# Side-chain swaps in a nanobody against UPF0102 protein EYP82_06260

The target is UPF0102 protein EYP82_06260 from Aquificota.

Target sequence: MNKRKIGIQKENLAVNYLKNKGYKIIKQNFYTKYGEIDIIAKNKDTLVFIEVRSKSYNKFGTPEETINKTKQRKIINTAKIFLKNYNLDFEEIRFDVIAIFEENINHIENAFHLE

Starting nanobody, numbered sequentially along the chain: QVQLQESGGGLVQAGGSLRLTCALSERAASMSQLGWFRQPPGKEREFVASLYRSSFYIHYTDSVKGRFTISRDNAENTLYLQMNSLKTEDTAVYYCAAARRFRLDDPEEYDYWGQGTQVTVSS

Structure prediction before any mutation:
């Protein structure tokens, strides 16, 4: 199974998880020259930008669920392009991570903040 | 109640600078979307600049990019518009505005407005 098929399977798991939690999926796989966002969804009045990834572990065998600053900047800049081009109605924004290992989902809300 | 009050307008020569101030009530300062608009003589109100969530998303109309800077001071509940390299076409009544929800550049989508301050740029 090639890596593209594995990535699609994980994204589908995340989408189904989000729908079951009451999120409305707005956009998947939004690409720009600055970066990409895997899922953009809305939960009530909150627009949520979601990174989907495999669970990873650091060299000590503990889960590594944070996003490095470079990736954070790419996601933020891509979100700004999305907001300029899509006239959506919302109050708040949020940046989440969905980490998947096999079929186990760890959803990290507010994985990072603006600042 | 949501209240906004502009100040700092006046007469300035082309090439000069002005800093507009928008005093925000506590309720206005709690709004996510703040913006500046202007109404030139004989024209409709037009977008100048906005910011969402303090500094997350800042947008300018093309004619003011590089010359104007929108900012806010959360401790003073104040929104600013620093206007540099002023041109005669910048002459207008300037308004600050607020909304609870994300907006772009459409004045009809902003819910709360100040009363305006006149900026006149002479050649």
């Amino acid at each position: 199974m090639n890596k593209r098929k594995i990535g699609i399977q994980k994204e589908n798991l995340a989408v189904n998880y989000l729908k079951n939690k009451g999120y409305k999926i707005i956009k998947q796989n939004f690409y720009t020259k600055y970066g990409e966002i895997d899922i953009i969804a809305k939960n009530k009045d909150t627009l949520v930008f979601i990174e989907v990834r495999s669970k990873s572990y650091n060299k000590f065998g503990t889960p590594e669920e944070t996003i490095n600053k470079t990736k954070q900047r790419k996601i933020i800049n891509t979100a700004k392009i999305f907001l300029k081009n899509y006239n959506l109605d919302f109050e708040e924004i949020r940046f989440d991570v969905i980490a998947i290992f096999e079929e186990n989902i760890n959803h990290i809300e507010n994985a990072f903040h603006l600042e | 109640q949501v209240q906004l009050q502009e100040s700092g307008g006046g007469l300035v020569q082309a090439g000069g600078s002005l800093r507009l101030t928008c005093a925000l009530s506590e309720r206005a300062a709690s709004m996510s979307q703040l913006g500046w608009f202007r109404q030139p003589p004989g024209k409709e109100r037009e977008f100048v600049a906005s910011l969402y969530r303090s500094s997350f998303y800042i947008h300018y109309t093309d004619s003011v990019k590089g010359r104007f800077t929108i900012s806010r001071d959360n401790a003073e509940n104040t929104l600013y518009l620093q206007m540099n390299s002023l041109k005669t076409e910048d002459t207008a009544v300037y308004y600050c505005a607020a909304a609870r929800r994300f907006r772009l550049d459409d004045p009809e989508e902003y819910d709360y407005w100040g009363q305006g301050t006149q900026v006149t740029v002479s050649s």

Every structure and every effect on binding described here is computed rather than measured.

## CDR2 and the target helix

The first mutant combines p.Tyr57Asp and p.Phe102Tyr. In terms of predicted binding, it is a step backward from the parent, the best design so far, which is initially the starting nanobody. In the parent, Tyr57 lies against Lys80 and Lys84 of the target helix, while Phe102 rests on target Phe90 and shares a backbone hydrogen bond with it. Aspartate might seem a good partner for lysines, but it gives up the ring's broad surface. The mutant cannot be placed reliably, and either swap could be responsible.

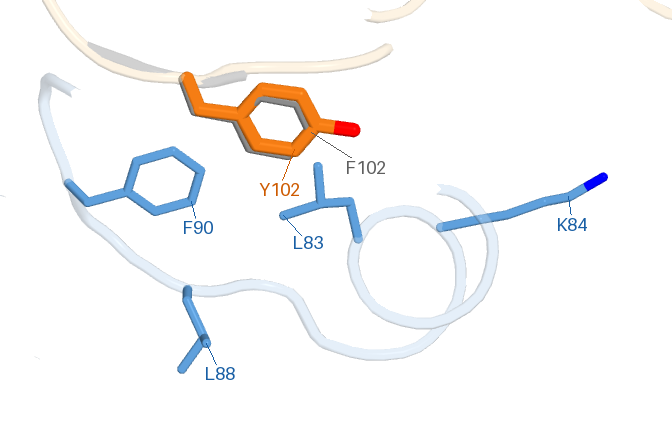
The p.Phe102Tyr swap on the parent's pose, with the old side chain gray, the new one orange and target Leu83, Lys84, Leu88 and Phe90 blue. In every panel, a dashed line is a polar contact in that particular model; the discussion ignores those that don't recur across predictions.

Predicted affinity for the mutant with p.Tyr57Asp, p.Arg100Tyr and p.Glu109Leu goes down sharply. The parent's Arg100 only grazes target Glu91, and its Glu109 makes no lasting contact. Losing the ring at 57 is again a plausible cause, but no dependable pose emerges and the three effects cannot be separated.

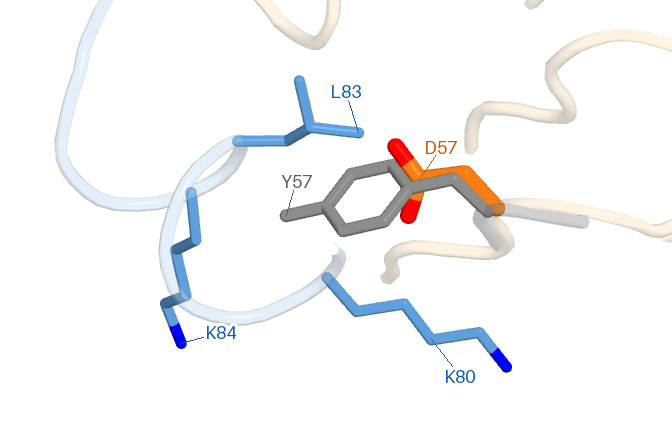
The p.Tyr57Asp swap on the parent's pose, near target Lys80, Leu83 and Lys84.

If p.Phe56Tyr is made, binding to the target is likely to be poorer. The parent's Phe56 nestles among target Ile76, Lys80, Leu83, Ile93, Phe95 and Leu114, and its backbone hydrogen-bonds to Lys80. The mutant's pose is uncertain, but this largely nonpolar site probably offers an added hydroxyl neither room nor a partner.

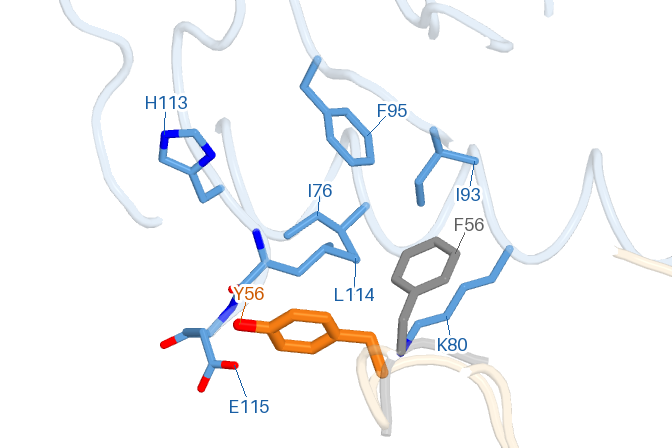
The p.Phe56Tyr swap on the parent's pose, among target Ile76, Lys80, Ile93, Phe95 and Leu114.

## The loop around target Phe90

For the binder carrying p.Ser32Tyr, p.Arg101Met and p.Leu104Met, the modelled association is disfavored relative to the parent. The parent's Arg101 forms salt bridges with target Asp45, Asp89 and Glu91, which a neutral methionine cannot do. Its Ser32 only brushes target Glu91 and Glu92, and its Leu104 has no regular partner. The lost charge is the natural suspect, although no swap is isolated and the pose is unresolved.

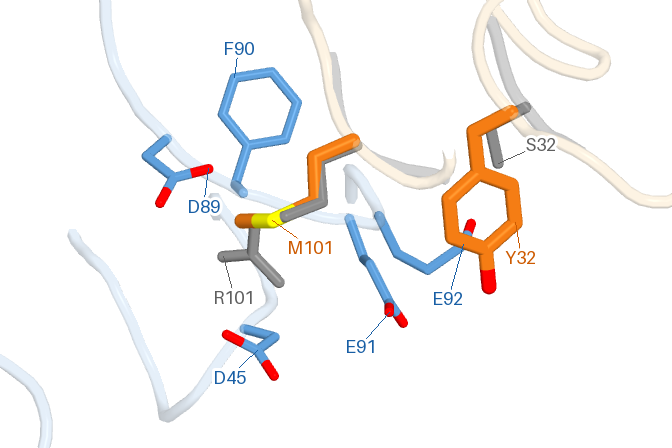
The p.Arg101Met and p.Ser32Tyr swaps on the parent's pose, near target Asp45, Asp89, Phe90, Glu91 and Glu92.

In terms of computed binding, p.Tyr52Asp with p.Leu104Phe is a setback. The parent's Tyr52 covers target Phe90 and Ile93 and hydrogen-bonds to the backbone of Glu91, while its Leu104 stays clear. Aspartate would remove that cover and bring negative charge toward an acidic loop. This remains an inference, since the double mutant has no trustworthy pose.

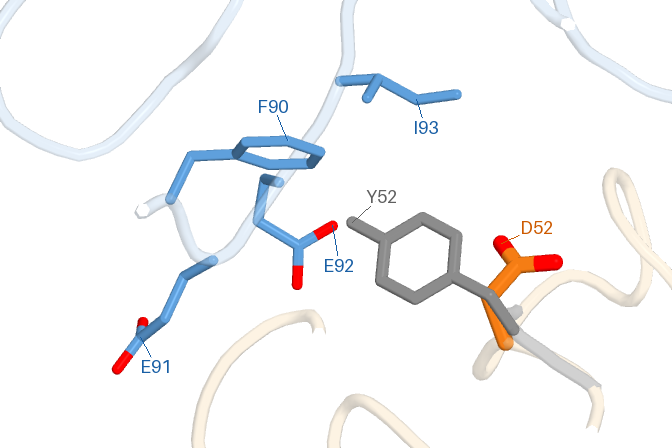
The p.Tyr52Asp swap on the parent's pose, beside target Phe90, Glu91, Glu92 and Ile93.

## Position 57 and the helix surface

Predicted affinity for the p.Tyr57Phe mutant goes up. Like the tyrosine, Phe57 lies on target Lys80 and Lys84, and it now reaches Leu83 too. Lysine has a long hydrocarbon stem, so this surface is more nonpolar than its charges suggest, which may explain why a plain ring suits it. The gain comes even though binder Arg101 loses its salt bridge to target Glu91. This mutant becomes the parent.

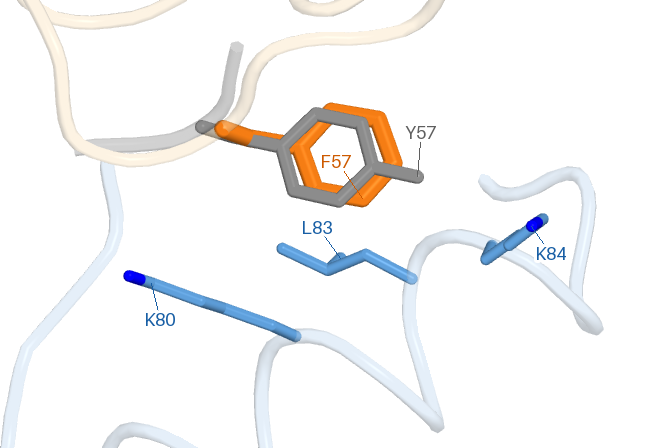
The p.Tyr57Phe swap beside target Lys80, Leu83 and Lys84.

If p.Phe57Gln and p.Arg100Ser are made, binding is likely to be much poorer. Glutamine replaces the ring on the helix with a polar amide. Serine removes an arginine that, in this parent, leans on target Glu91 and pairs with its charge. Both losses could matter, and the model finds no convincing pose.

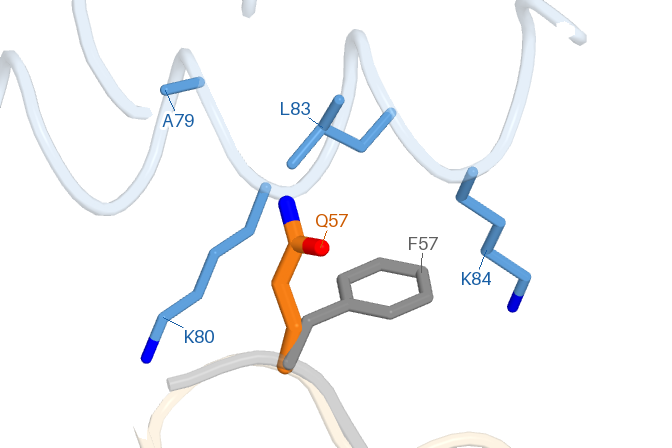
The p.Phe57Gln swap on the parent's pose, near target Ala79, Lys80, Leu83 and Lys84.

## Binder loops facing the acidic patch

For the binder carrying p.Phe102Leu, the predicted association is strongly disfavored. The parent's Phe102 touches target Leu83 and Phe90 and makes a backbone hydrogen bond with the latter. Leucine is also hydrophobic and has the same backbone, yet the pose becomes unreliable. The site therefore seems to need the size or flat shape of the ring.

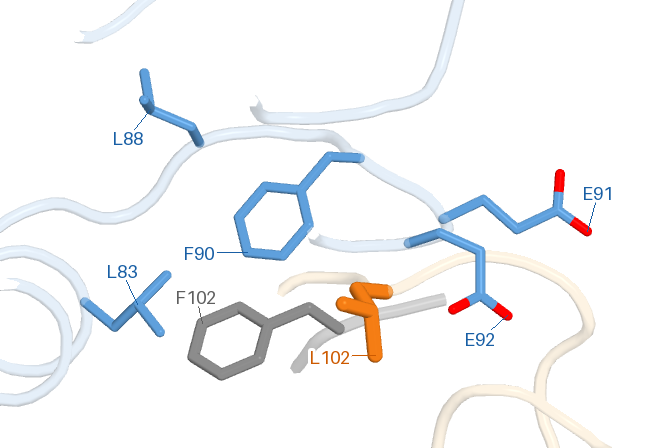
The p.Phe102Leu swap near target Leu83, Leu88, Phe90, Glu91 and Glu92.

In terms of predicted binding, p.Tyr52Pro with p.Arg101Asp is a large step backward. Proline strips the parent's ring from target Phe90 and Ile93 and constrains the backbone. Aspartate puts a negative charge where arginine pairs with target Asp45 and Asp89. Either could account for the result, and no reliable pose is available to decide.

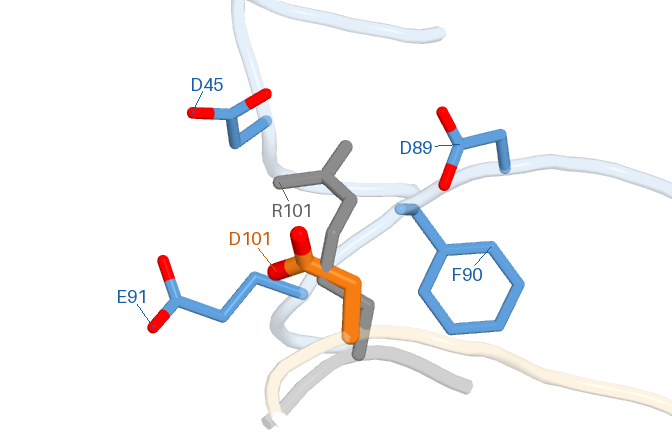
The p.Arg101Asp swap on the parent's pose, near target Asp45, Asp89, Phe90 and Glu91.

Predicted affinity for the p.Ser32Pro mutant stays about the same. The serine skims target Glu92 and the proline skims Glu91, so little is at stake. Binder Arg101 recovers its salt bridge to target Glu91 without evident benefit, and the parent is retained.

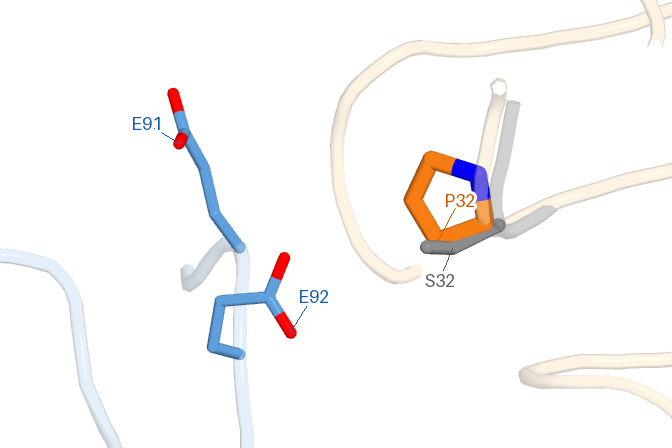
The p.Ser32Pro swap beside target Glu91 and Glu92.

If p.Arg101Glu is made, binding is expected to be far poorer. This swap isolates the position. Although the parent's arginine sits near the like-charged target Lys42, it bridges to Asp45 and Asp89 and lies against Phe90 and Glu91. Glutamate would probably be repelled by these acids, consistent with the mutant's lack of a settled pose.

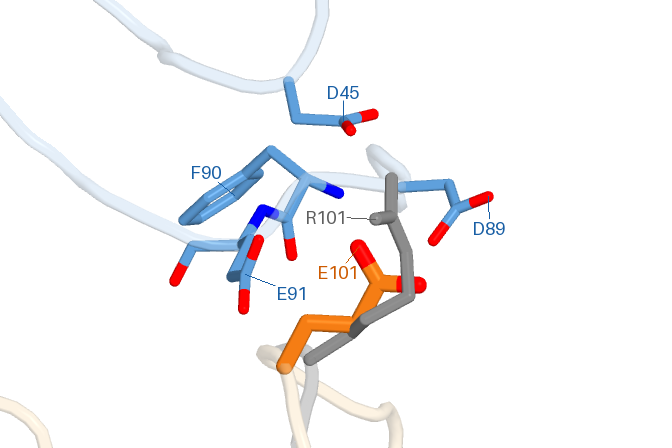
The p.Arg101Glu swap on the parent's pose, near target Asp45, Asp89, Phe90 and Glu91.

## The rim of the interface

For the binder carrying p.Asp105Glu and p.Glu109Leu, the modelled association is favored over the parent. Neither position contacts the target consistently, before or after. Binder Arg101 regains its bridge to target Glu91, but that also happened with p.Ser32Pro, so the contacts do not explain the gain. Both swaps are carried forward.

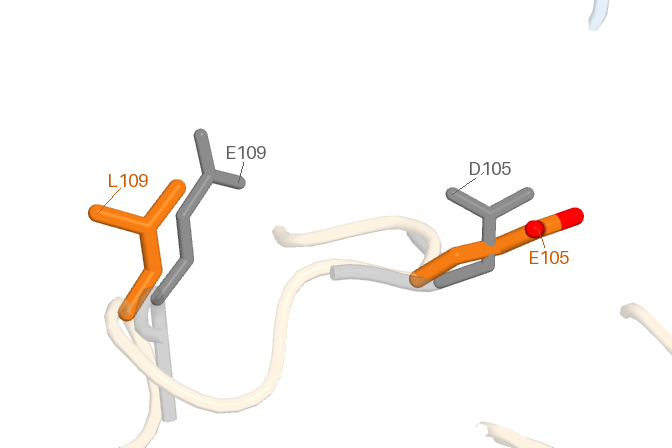
The p.Asp105Glu and p.Glu109Leu swaps, with no target residue close enough to be drawn.

In terms of predicted binding, the combination of p.Ala28Ile, p.Tyr52Phe and p.His59Trp is an improvement. Binder position 28 stays away from the target. Phe52 keeps the packing on target Phe90 and Ile93 but loses the tyrosine's hydrogen bond to the Glu91 backbone, where binder Ser32 now bonds. Trp59 lays its large ring on target Lys80 and Leu83, whereas histidine had no stable contact.

The neighbors adjust: binder Phe56 lets go of target Lys80 and Leu83, Phe57 reaches target Ile76, and Ser54 meets target Leu114. Wider coverage of the helix is a reasonable explanation, but no single swap can be credited. All three enter the parent.

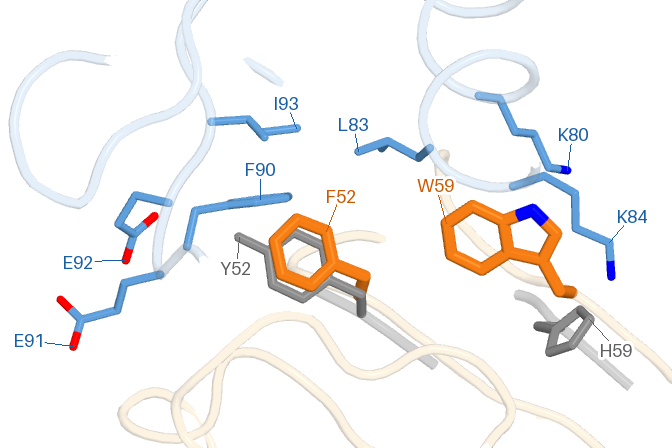
The p.Tyr52Phe and p.His59Trp swaps near target Lys80, Leu83, Lys84, Phe90, Glu91 and Ile93.

Predicted affinity for the p.Gln33Thr mutant goes up. Neither side chain holds a contact with the target, but binder Phe52 now also touches target Leu83. The smaller, branched threonine may act indirectly by changing how that ring sits. The swap is kept.

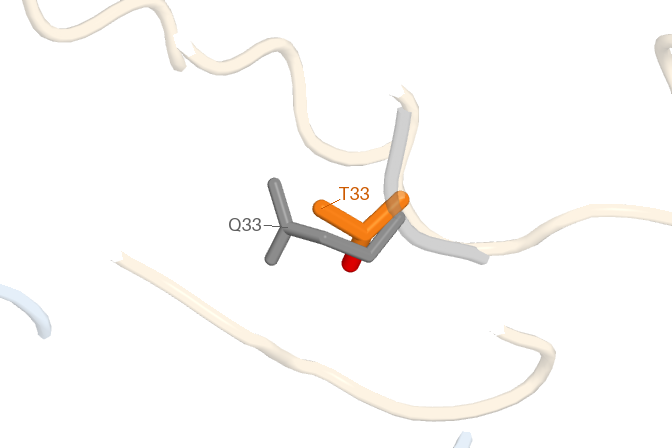
The p.Gln33Thr swap, with no target residue close enough to be drawn.

## Contact residues of CDR3 and CDR2

If p.Arg103Glu is made, binding is likely to be much poorer. The parent's Arg103 forms a salt bridge with target Asp89, whereas glutamate finds no partner, presumably because like charges repel. Binder Phe52 also slips off target Leu83. New packing of binder Phe52 and Arg53 on target Glu92, and of Arg101 on Glu91, does not compensate.

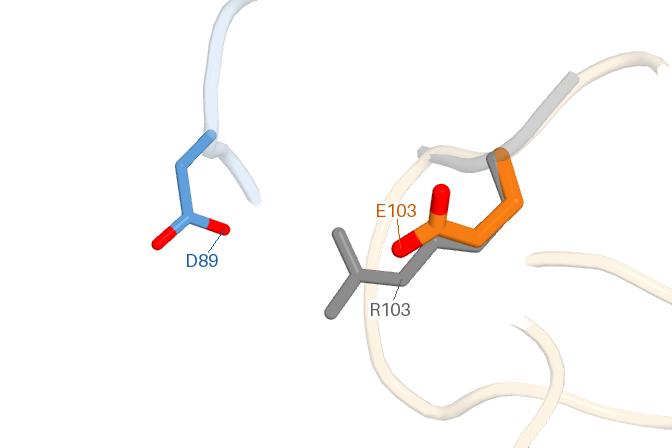
The p.Arg103Glu swap near target Asp89.

For the binder carrying p.Ser54Lys, p.Phe56Leu and p.Phe57Ser, the computed association is heavily disfavored. The pose shifts. The parent's Phe57 spans target Ile76, Ala79, Lys80, Leu83, Ile93 and Leu114, but serine retains only Leu114. Leu56 loses the phenylalanine's hold on target Ile76 and Leu114, and binder Phe52 leaves target Leu83 and Phe90. Position 54 moves from target Leu114 to Glu91 and Glu92, and both Lys54 and binder Arg53 gain salt bridges to Glu91. These charge pairs apparently cannot replace the aromatic packing.

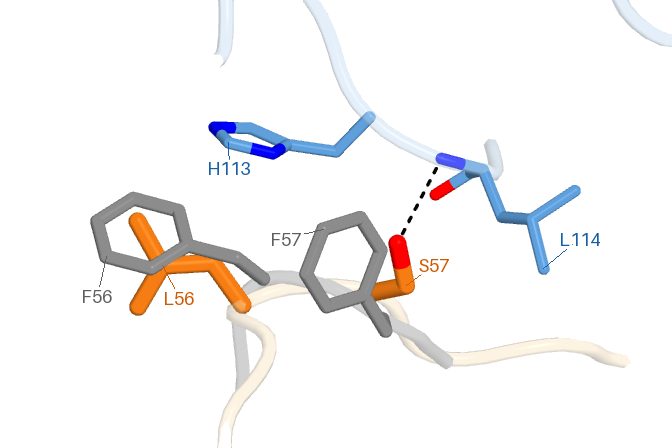
The p.Phe57Ser and p.Phe56Leu swaps near target His113 and Leu114, with the parent laid onto the new pose.

In terms of predicted binding, p.Phe52Pro with p.Arg101Gly is a major loss. The swaps remove the ring lying on target Leu83, Phe90 and Ile93, along with the charge that pairs with Asp45 and Asp89. The mutant has no well-defined pose, and the two contributions cannot be told apart.

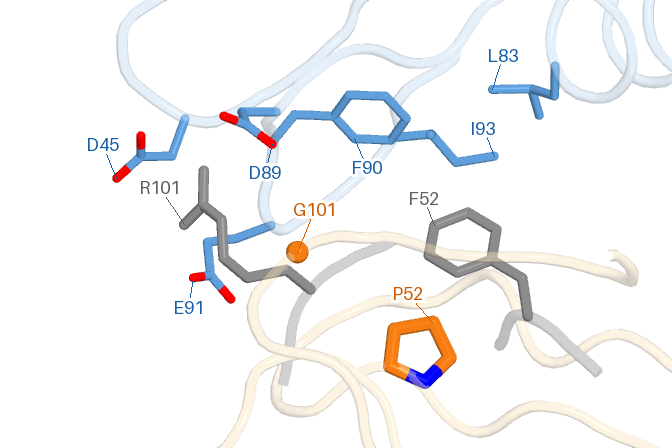
The p.Arg101Gly and p.Phe52Pro swaps near target Asp45, Leu83, Asp89, Phe90, Glu91 and Ile93.

## The complete interface

The best design carries p.Ala28Ile, p.Gln33Thr, p.Tyr52Phe, p.Tyr57Phe, p.His59Trp, p.Asp105Glu and p.Glu109Leu. It is predicted to bind far better than the starting nanobody, and its interface is modelled with confidence. In this complex, binder Leu104 packs against target Lys84, Glu105 forms a salt bridge with that lysine, and the backbone of binder Ile58 hydrogen-bonds to target Lys80.

Final sequence: QVQLQESGGGLVQAGGSLRLTCALSERIASMSTLGWFRQPPGKEREFVASLFRSSFFIWYTDSVKGRFTISRDNAENTLYLQMNSLKTEDTAVYYCAAARRFRLEDPELYDYWGQGTQVTVSS

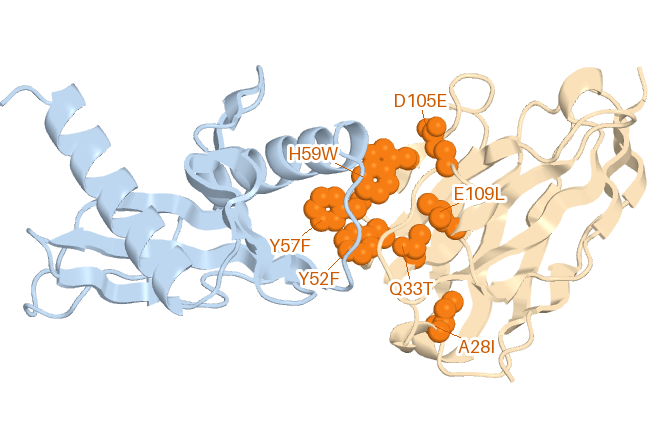
The final complex, with the target pale blue, the binder pale orange and side chains that differ from the start shown as orange spheres.

The predictions favor a binder that covers the target's helix and neighboring Phe90, Ile93 and Leu114 with aromatic rings. Phenylalanine is preferred to tyrosine at binder positions 56 and 57, and to leucine at 102. Phe52 and Trp59 extend this cover, although their individual benefits are untested. Target Asp45 and Asp89 call for positive charge, supplied by binder Arg101 and Arg103.

The predictions argue against acids at binder positions 101 and 103, a hydroxyl on the ring at 56, and combinations that trade the CDR2 rings for smaller or polar side chains. A salt bridge to target Glu91 appears optional. Positions without direct contact also deserve attention, as the modelled gain from Thr33 suggests.